Engineer: The target is the DUF1033 domain-containing protein from Granulicatella balaenopterae.

Target sequence: MFQVKVMRGYSEPWWFFEDWQEDVINSQSYQGLATAKIAFNQLKEEYKVQFDHMKAKNNYCIAFWNDNDIEFCEECDDDVQIFTGILIVDQNNQLVIEKEVGEKSVKES

Starting nanobody, numbered sequentially rather than by an antibody scheme: QVQLQESGGGLVQAGGSLRLSCAVSGITVSSAIMYWYRQAPGKQRELVAIIFLSGFTLYADSAKGRFTISRDNTKNTVYLQMDNLKPEDTAVYYCNATDKLRNYWGQGTQVTVSS

The two are predicted to dock like this:
């Protein structure tokens, strides 16, 4: 079971601060990782068109933002950049990361 | 004010067809990712179909080959064509819109498939 999540908030999606799930605006569950990857990649391509900037931390953890998407944060007493993040997590809410040891091709043998 | 209103549900015999509509106001359907979900009594709400901004579609295994999601931008409406209906398709069907900022839900429409 895998989930593709969309986040929106004051931080990139890869920080995983204690209350990070409060920033989740959409989460979709998939039985297989292959289907989750298809949905994630489609979402990534669509967001690349909508946002000025993109930065990936891992294969399945990406931040998007627009320079003009700024919000006054009363707690910060300052304007802050708003980020939109997308990620795949497993059933334990752990980020899915493809290992360099060929994990994504192991099933072929 | 964003509003999603589902319609087209009802009672149908197994093997029959229904077409659900989700009329959207307050946002443009082409600017949001549109979803159909369903929830049967005593079960968790589950994904049925997605239509992405580009028009790319994705279906749950239970819907694949029988259901078709589509979008009419001139009517600002999303559809779910449901063919070869089975009793296990009995549920309340919900429309959802997710844009870059927010997540919106409709109130649902009941679909009942009798044997």
């Amino acid at each position: 079971m895998f989930q593709v999540k969309v986040m929106r908030g004051y931080s990139e999606p890869w920080w995983f601060f204690e209350d990070w799930q409060e920033d989740v605006i959409n989460s979709q569950s998939y039985q297989g990782l292959a289907t989750a990857k298809i949905a994630f990649n489609q979402l990534k391509e669509e967001y690349k068109v909508q946002f000025d900037h993109m930065k990936a931390k891992n294969n399945y953890c990406i931040a998007f933002w627009n320079d003009n998407d700024i919000e006054f944060c009363e707690e910060c007493d300052d304007d802050v950049q708003i980020f939109t993040g997308i990620l795949i997590v497993d059933q334990n809410n752990q980020l899915v990361i493809e290992k360099e040891v060929g994990e994504k091709s192991v099933k072929e043998s | 004010q964003v509003q999603l209103q589902e319609s087209g549900g009802g009672l149908v015999q197994a093997g029959g067809s229904l077409r659900l509509s989700c009329a959207v106001s307050g946002i443009t359907v082409s600017s949001a990712i549109m979803y159909w979900y369903r929830q049967a009594p005593g079960k968790q709400r589950e994904l049925v179909a997605i239509i992405f901004l580009s028009g790319f579609t994705l279906y749950a295994d239970s819907a694949k080959g029988r259901f078709t999601i589509s979008r009419d931008n001139t009517k600002n409406t999303v559809y779910l064509q449901m063919d070869n209906l089975k009793p296990e398709d009995t549920a309340v069907y919900y429309c959802n819109a997710t844009d870059k900022l927010r997540n919106y839900w409709g109130q649902g429409t009941q679909v009942t498939v009798s044997s």

Analyst: All structures and binding effects here are computed predictions, not measurements.

Engineer: The binder's Leu53, in CDR2, touches target Glu46 and makes a backbone hydrogen bond with it. How does Leu53Lys stack up against the starting design?

Analyst: Far behind it in predicted binding, with no reliable pose. Lysine might seem a natural partner for glutamate, but this spot probably prefers nonpolar packing.

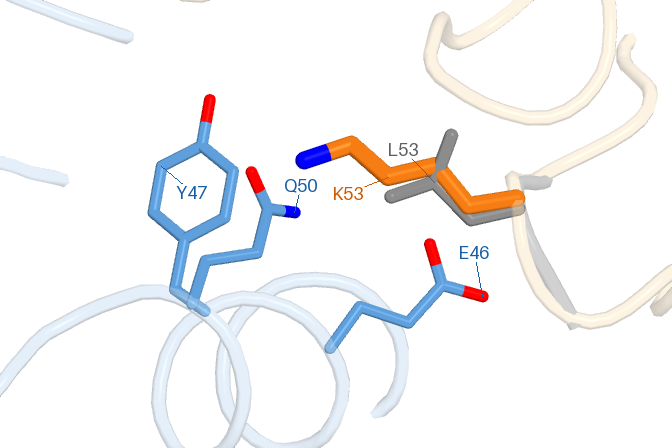
Leu53Lys overlaid on the earlier pose, with the old side chain gray, the new one orange, and target Glu46, Tyr47 and Gln50 blue. Dashes in these pictures mark polar contacts in a single prediction; the description keeps to bonds found in a majority of the models.

Engineer: Binder Phe52 rests against target Gln42 and Glu46. Does Phe52Leu push affinity up or down?

Analyst: Sharply down, by prediction. No convincing placement emerges, perhaps because leucine lacks the ring's broad surface.

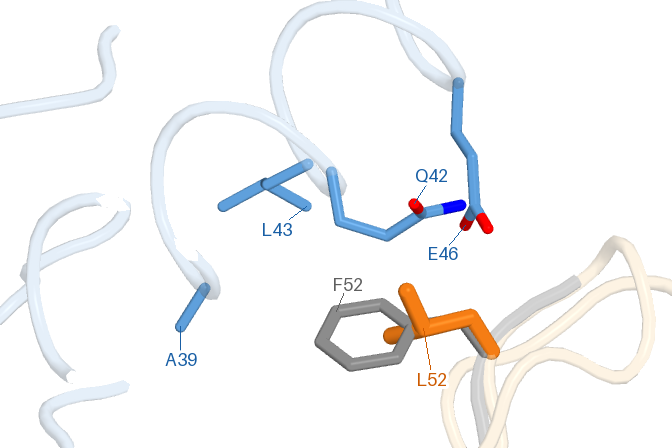
Phe52Leu overlaid on the earlier pose, beside target Ala39, Gln42, Leu43 and Glu46.

Engineer: In CDR1, Tyr35 contacts target Gln28. Should Tyr35Thr be considered a gain-of-binding variant?

Analyst: No, it is predicted to lose binding. Its pose is uncertain, and threonine may be too short to reach that glutamine.

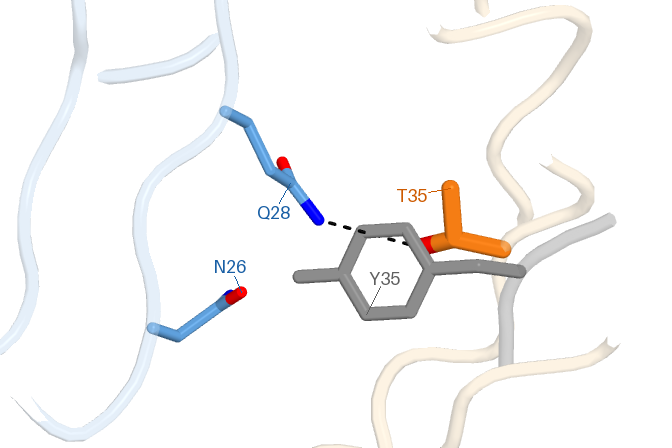
Tyr35Thr with target Asn26 and Gln28.

Engineer: In CDR3, Asn103 hydrogen-bonds to the backbone of target Ile25. Can I order Asn103Lys without worrying about losing binding?

Analyst: No, predicted binding drops, and the docking is unresolved. Lysine probably cannot reproduce the short amide's bonding geometry.

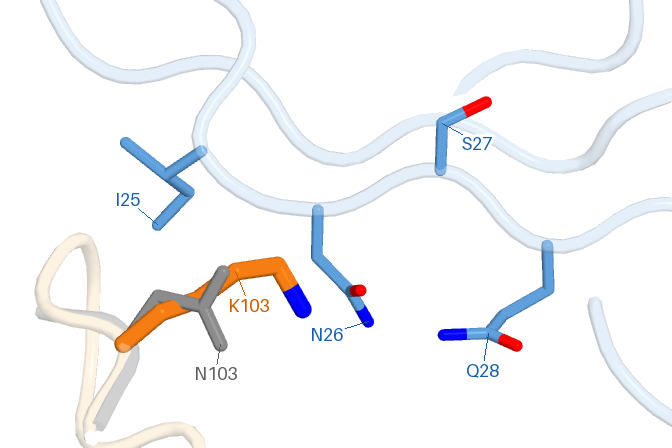
Asn103Lys overlaid on the earlier pose, beside target Ile25, Asn26, Ser27 and Gln28.

Engineer: Back to binder Phe52, against target Gln42 and Glu46. Does Phe52Arg improve on the running best?

Analyst: No, computed binding declines steeply, leaving no dependable pose. Burying a charge may cost more than pairing with the glutamate could repay.

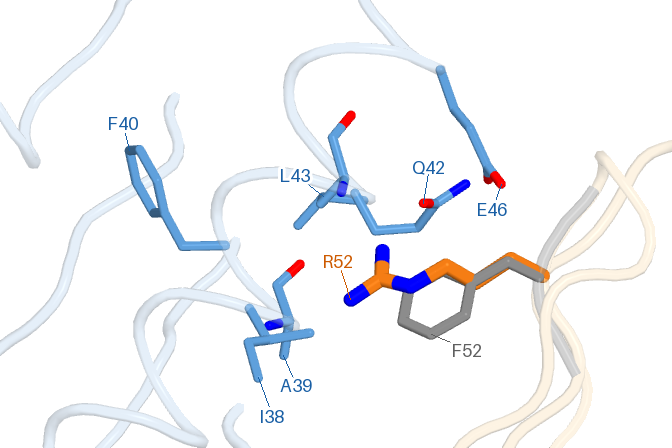
Phe52Arg overlaid on the earlier pose, near target Ala39, Gln42, Leu43 and Glu46.

Engineer: If we introduce Phe52Ile at that same contact, should we expect improvement?

Analyst: No, expect a large decline. Again no clear pose emerges. Hydrophobicity alone seems insufficient, which points to the flat aromatic shape.

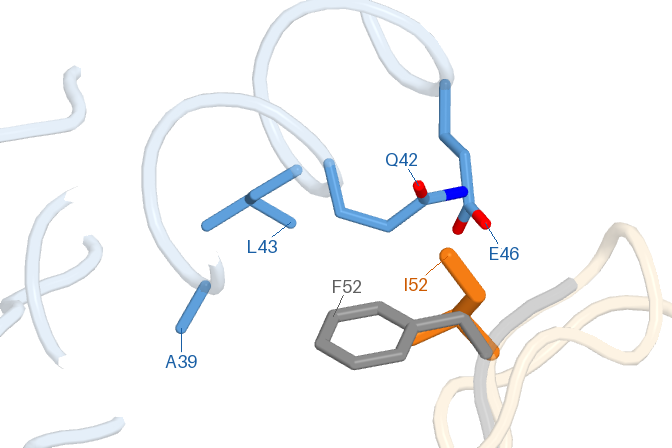
Phe52Ile overlaid on the earlier pose, beside target Ala39, Gln42, Leu43 and Glu46.

Engineer: Binder Phe56 lies against target Ile38 and Gln42. How does Phe56Leu stack up against the running best?

Analyst: Far behind it in the predictions, with its placement unsettled. Leucine probably covers this stretch of helix less well.

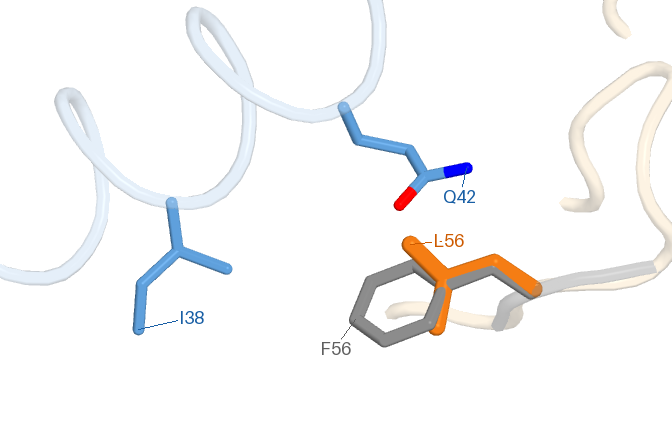
Phe56Leu overlaid on the earlier pose, beside target Ile38 and Gln42.

Engineer: Binder Ser54 hydrogen-bonds to target Gln42 and Glu46, with a backbone bond to the latter too. Does Ser54Ala move affinity up or down?

Analyst: Predicted affinity goes far down, without a trustworthy pose. Alanine lacks the hydroxyl, which likely anchors the loop to the helix.

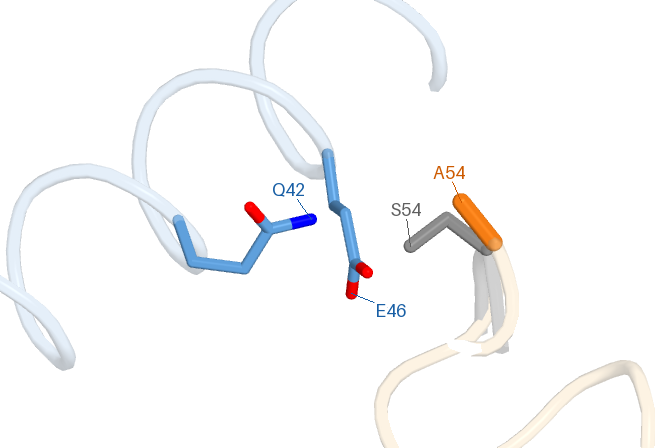
Ser54Ala with target Gln42 and Glu46.

Engineer: Binder Thr98 touches target Asn26. Is Thr98Pro a gain-of-binding variant?

Analyst: No, a heavy loss is predicted, and no firm pose appears. Proline restricts the backbone and removes its amide hydrogen, possibly distorting CDR3.

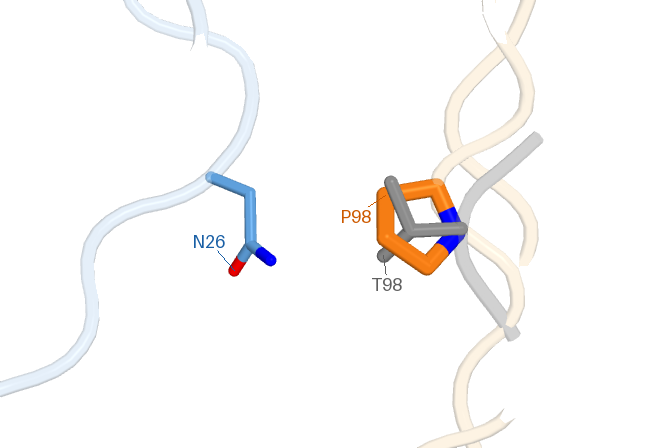
Thr98Pro with target Asn26.

Engineer: Binder Lys100 leans on target Phe51. Can I order Lys100Ile without losing binding?

Analyst: Yes, binding is expected to improve. Isoleucine keeps that contact and adds target Tyr47, and these aromatics probably prefer a nonpolar neighbor. This becomes the running best.

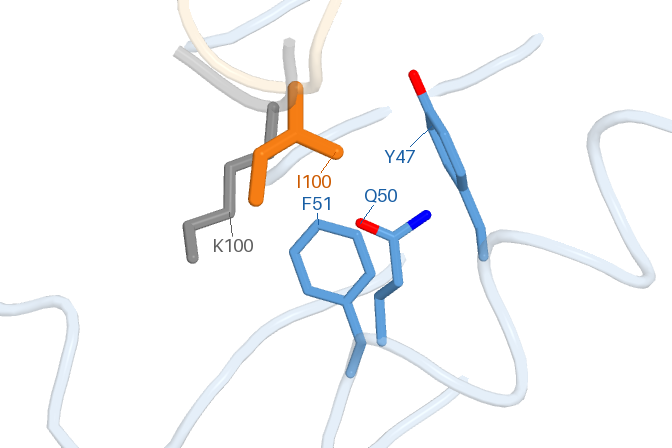
Lys100Ile with target Tyr47, Gln50 and Phe51.

Engineer: In that design, binder Tyr35 touches target Gln28 and hydrogen-bonds to Asn26. Should we expect improvement from Tyr35Trp?

Analyst: No, expect a decline. Tryptophan contacts target Val6 and Asn26 instead. Binder Ile33 and Tyr37 gain contacts, but Leu53 loses its packing against target Glu46, and binder Asn103 its bond to target Ile25. The larger ring may shift the whole interface.

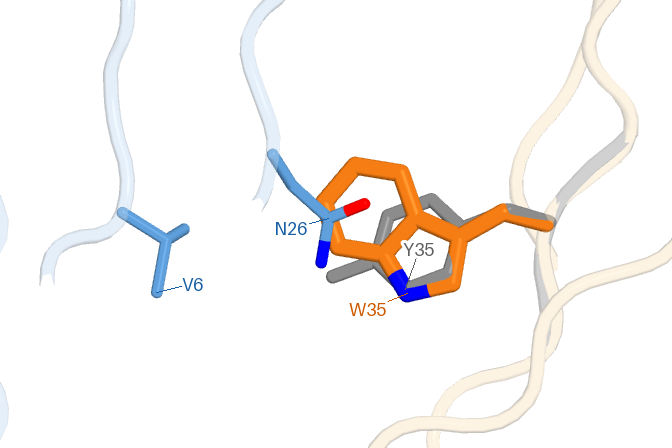
Tyr35Trp with target Val6 and Asn26, the old binder overlaid on the new pose.

Engineer: Binder Phe56 still meets target Ile38 and Gln42. How does Phe56Ile compare with the running best?

Analyst: Behind it in modelled binding. Isoleucine keeps only the Gln42 contact, and binder Ser54 loses its backbone bond with target Glu46. New contacts from binder Ile33 and Asp61 apparently cannot compensate for the ring's reach.

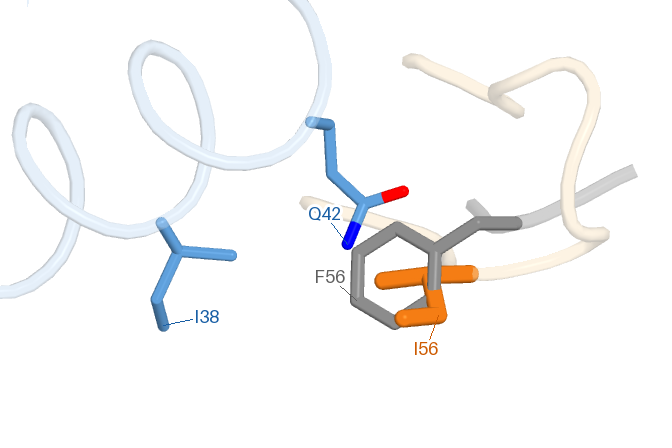
Phe56Ile with target Ile38 and Gln42.

Engineer: Binder Leu53 has its packing and backbone bond with target Glu46. Does Leu53Met push affinity up or down?

Analyst: Neither direction, the predictions suggest. Methionine keeps both and also reaches target Tyr47 and Gln50, without evident benefit. Leucine stays.

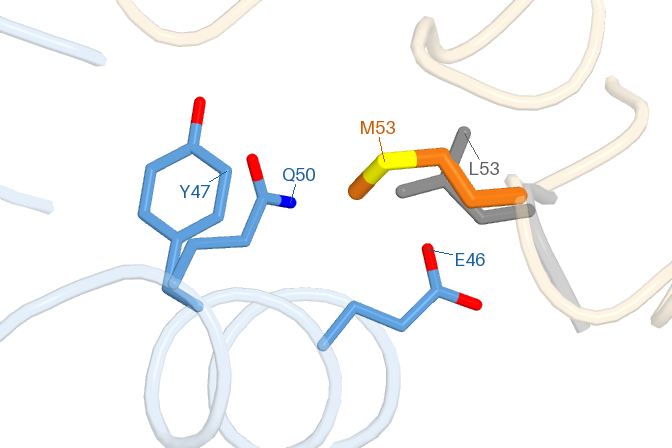
Leu53Met with target Glu46, Tyr47 and Gln50.

Engineer: Binder Thr98 sits against target Asn26. Should Thr98Leu count as a gain-of-binding mutation?

Analyst: Yes, it gains predicted binding. Leucine retains that contact and adds target Ile25, plausibly extending the hydrophobic packing. It joins Lys100Ile in the running best.

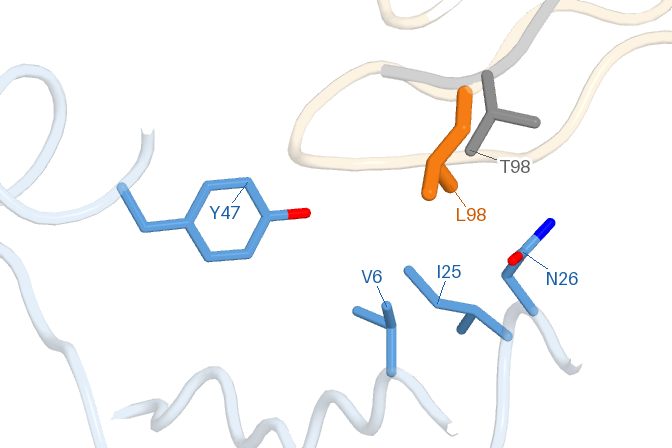
Thr98Leu with target Val6, Ile25, Asn26 and Tyr47.

Engineer: Binder Tyr35 now just contacts target Gln28. Can I order Tyr35Phe without worrying about binding?

Analyst: Yes, predicted binding improves greatly, so the mutation is carried forward. The ring still meets Gln28, while binder Tyr37 loses its hydrogen bond to that residue. These contacts don't explain the gain, though the hydroxyl may have been costly to bury.

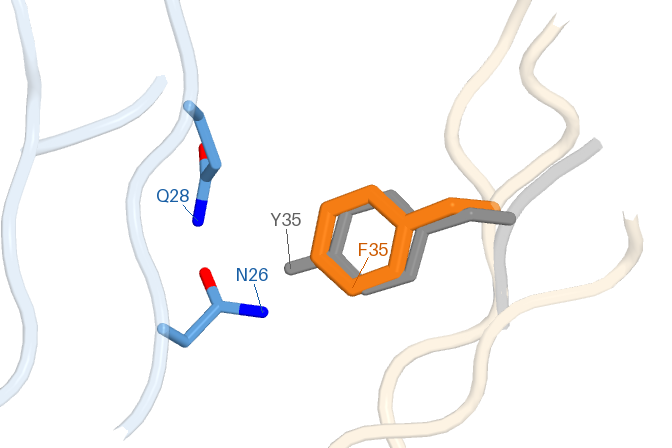
Tyr35Phe with target Asn26 and Gln28.

Engineer: Binder Ile50 touches target Tyr30. Does Ile50Arg bind better than the running best?

Analyst: No, computed binding declines severely, with no credible pose. A long, charged side chain probably disrupts a snug nonpolar contact.

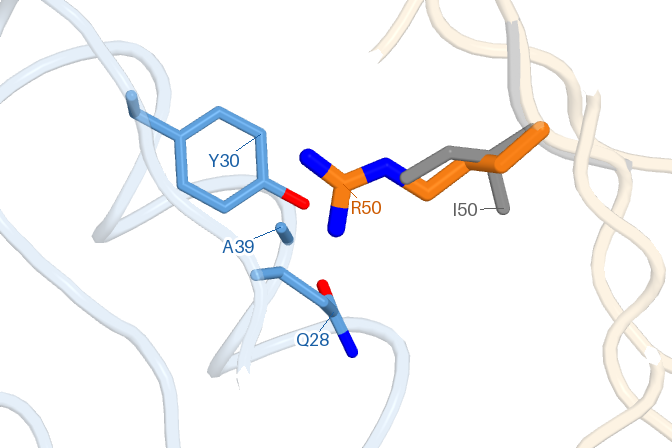
Ile50Arg overlaid on the earlier pose, beside target Gln28, Tyr30 and Ala39.

Engineer: Binder Ser31 only grazes target Gln50. If we introduce Ser31Thr this round, should we expect improvement?

Analyst: No, expect no meaningful change. Threonine makes no consistent target contact, suggesting a peripheral position. Serine stays.

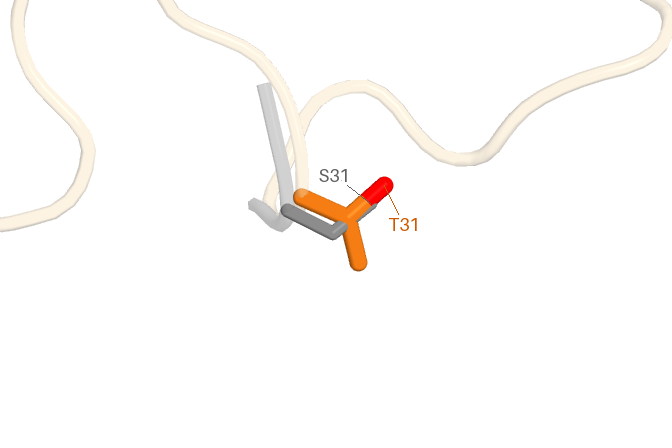
Ser31Thr, with no target residue close enough to draw.

Engineer: Returning to binder Leu53, with its packing and backbone bond to target Glu46, how does Leu53Ile stack up?

Analyst: Roughly level in predicted binding. Both interactions persist, so several nonpolar shapes seem acceptable. Leucine is retained.

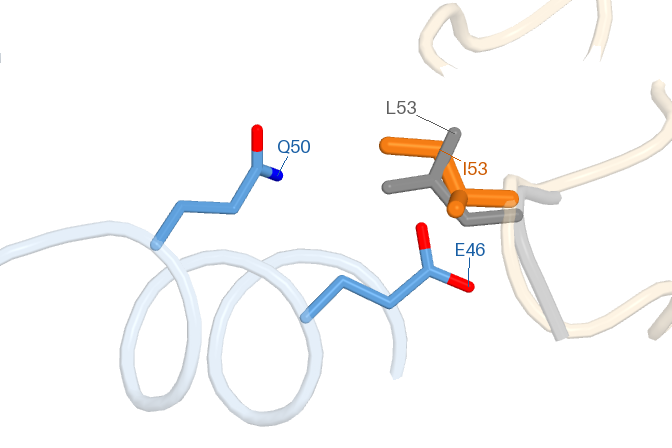
Leu53Ile with target Glu46 and Gln50.

Engineer: Which design is best overall?

Analyst: Tyr35Phe+Thr98Leu+Lys100Ile, predicted to bind far better than the start, with a confidently modelled interface.

Its sequence: QVQLQESGGGLVQAGGSLRLSCAVSGITVSSAIMFWYRQAPGKQRELVAIIFLSGFTLYADSAKGRFTISRDNTKNTVYLQMDNLKPEDTAVYYCNALDILRNYWGQGTQVTVSS

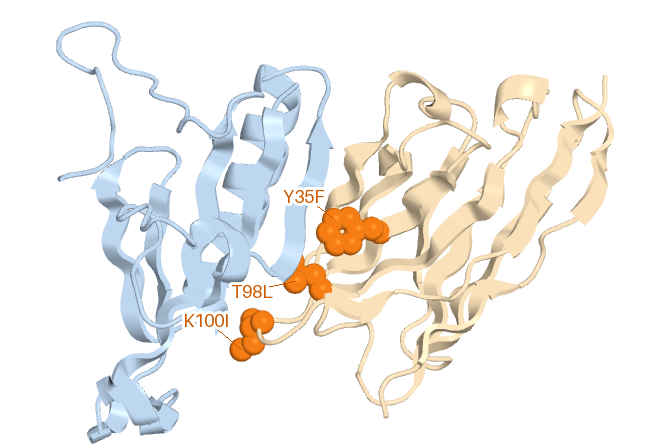
The whole final complex, target pale blue and binder pale orange, with the side chains of Tyr35Phe+Thr98Leu+Lys100Ile as orange spheres.

Engineer: What does this target want from a binder?

Analyst: Along the target's helix, from Ile38 to Glu46, the predictions favor aromatic rings at binder positions 52 and 56, plus Ser54's hydroxyl for bonding to target Gln42 and Glu46. Binder position 53 accepts leucine, methionine or isoleucine.

On the target's strands, they favor binder Phe35 against Gln28, binder Ile50 against Tyr30, and binder Leu98 against Val6, Ile25 and Asn26, with binder Asn103 bonding to the backbone of Ile25. Binder Ile100 supplies a nonpolar partner for target Phe51 and, in the final model, touches Gln50.

The predictions argue against lysine at binder positions 53 and 103, arginine at 50 and 52, aliphatic replacements at 52 and 56, alanine at 54 and proline at 98. At 35, they favor a plain phenyl ring over tyrosine, the smaller threonine or the bulkier tryptophan.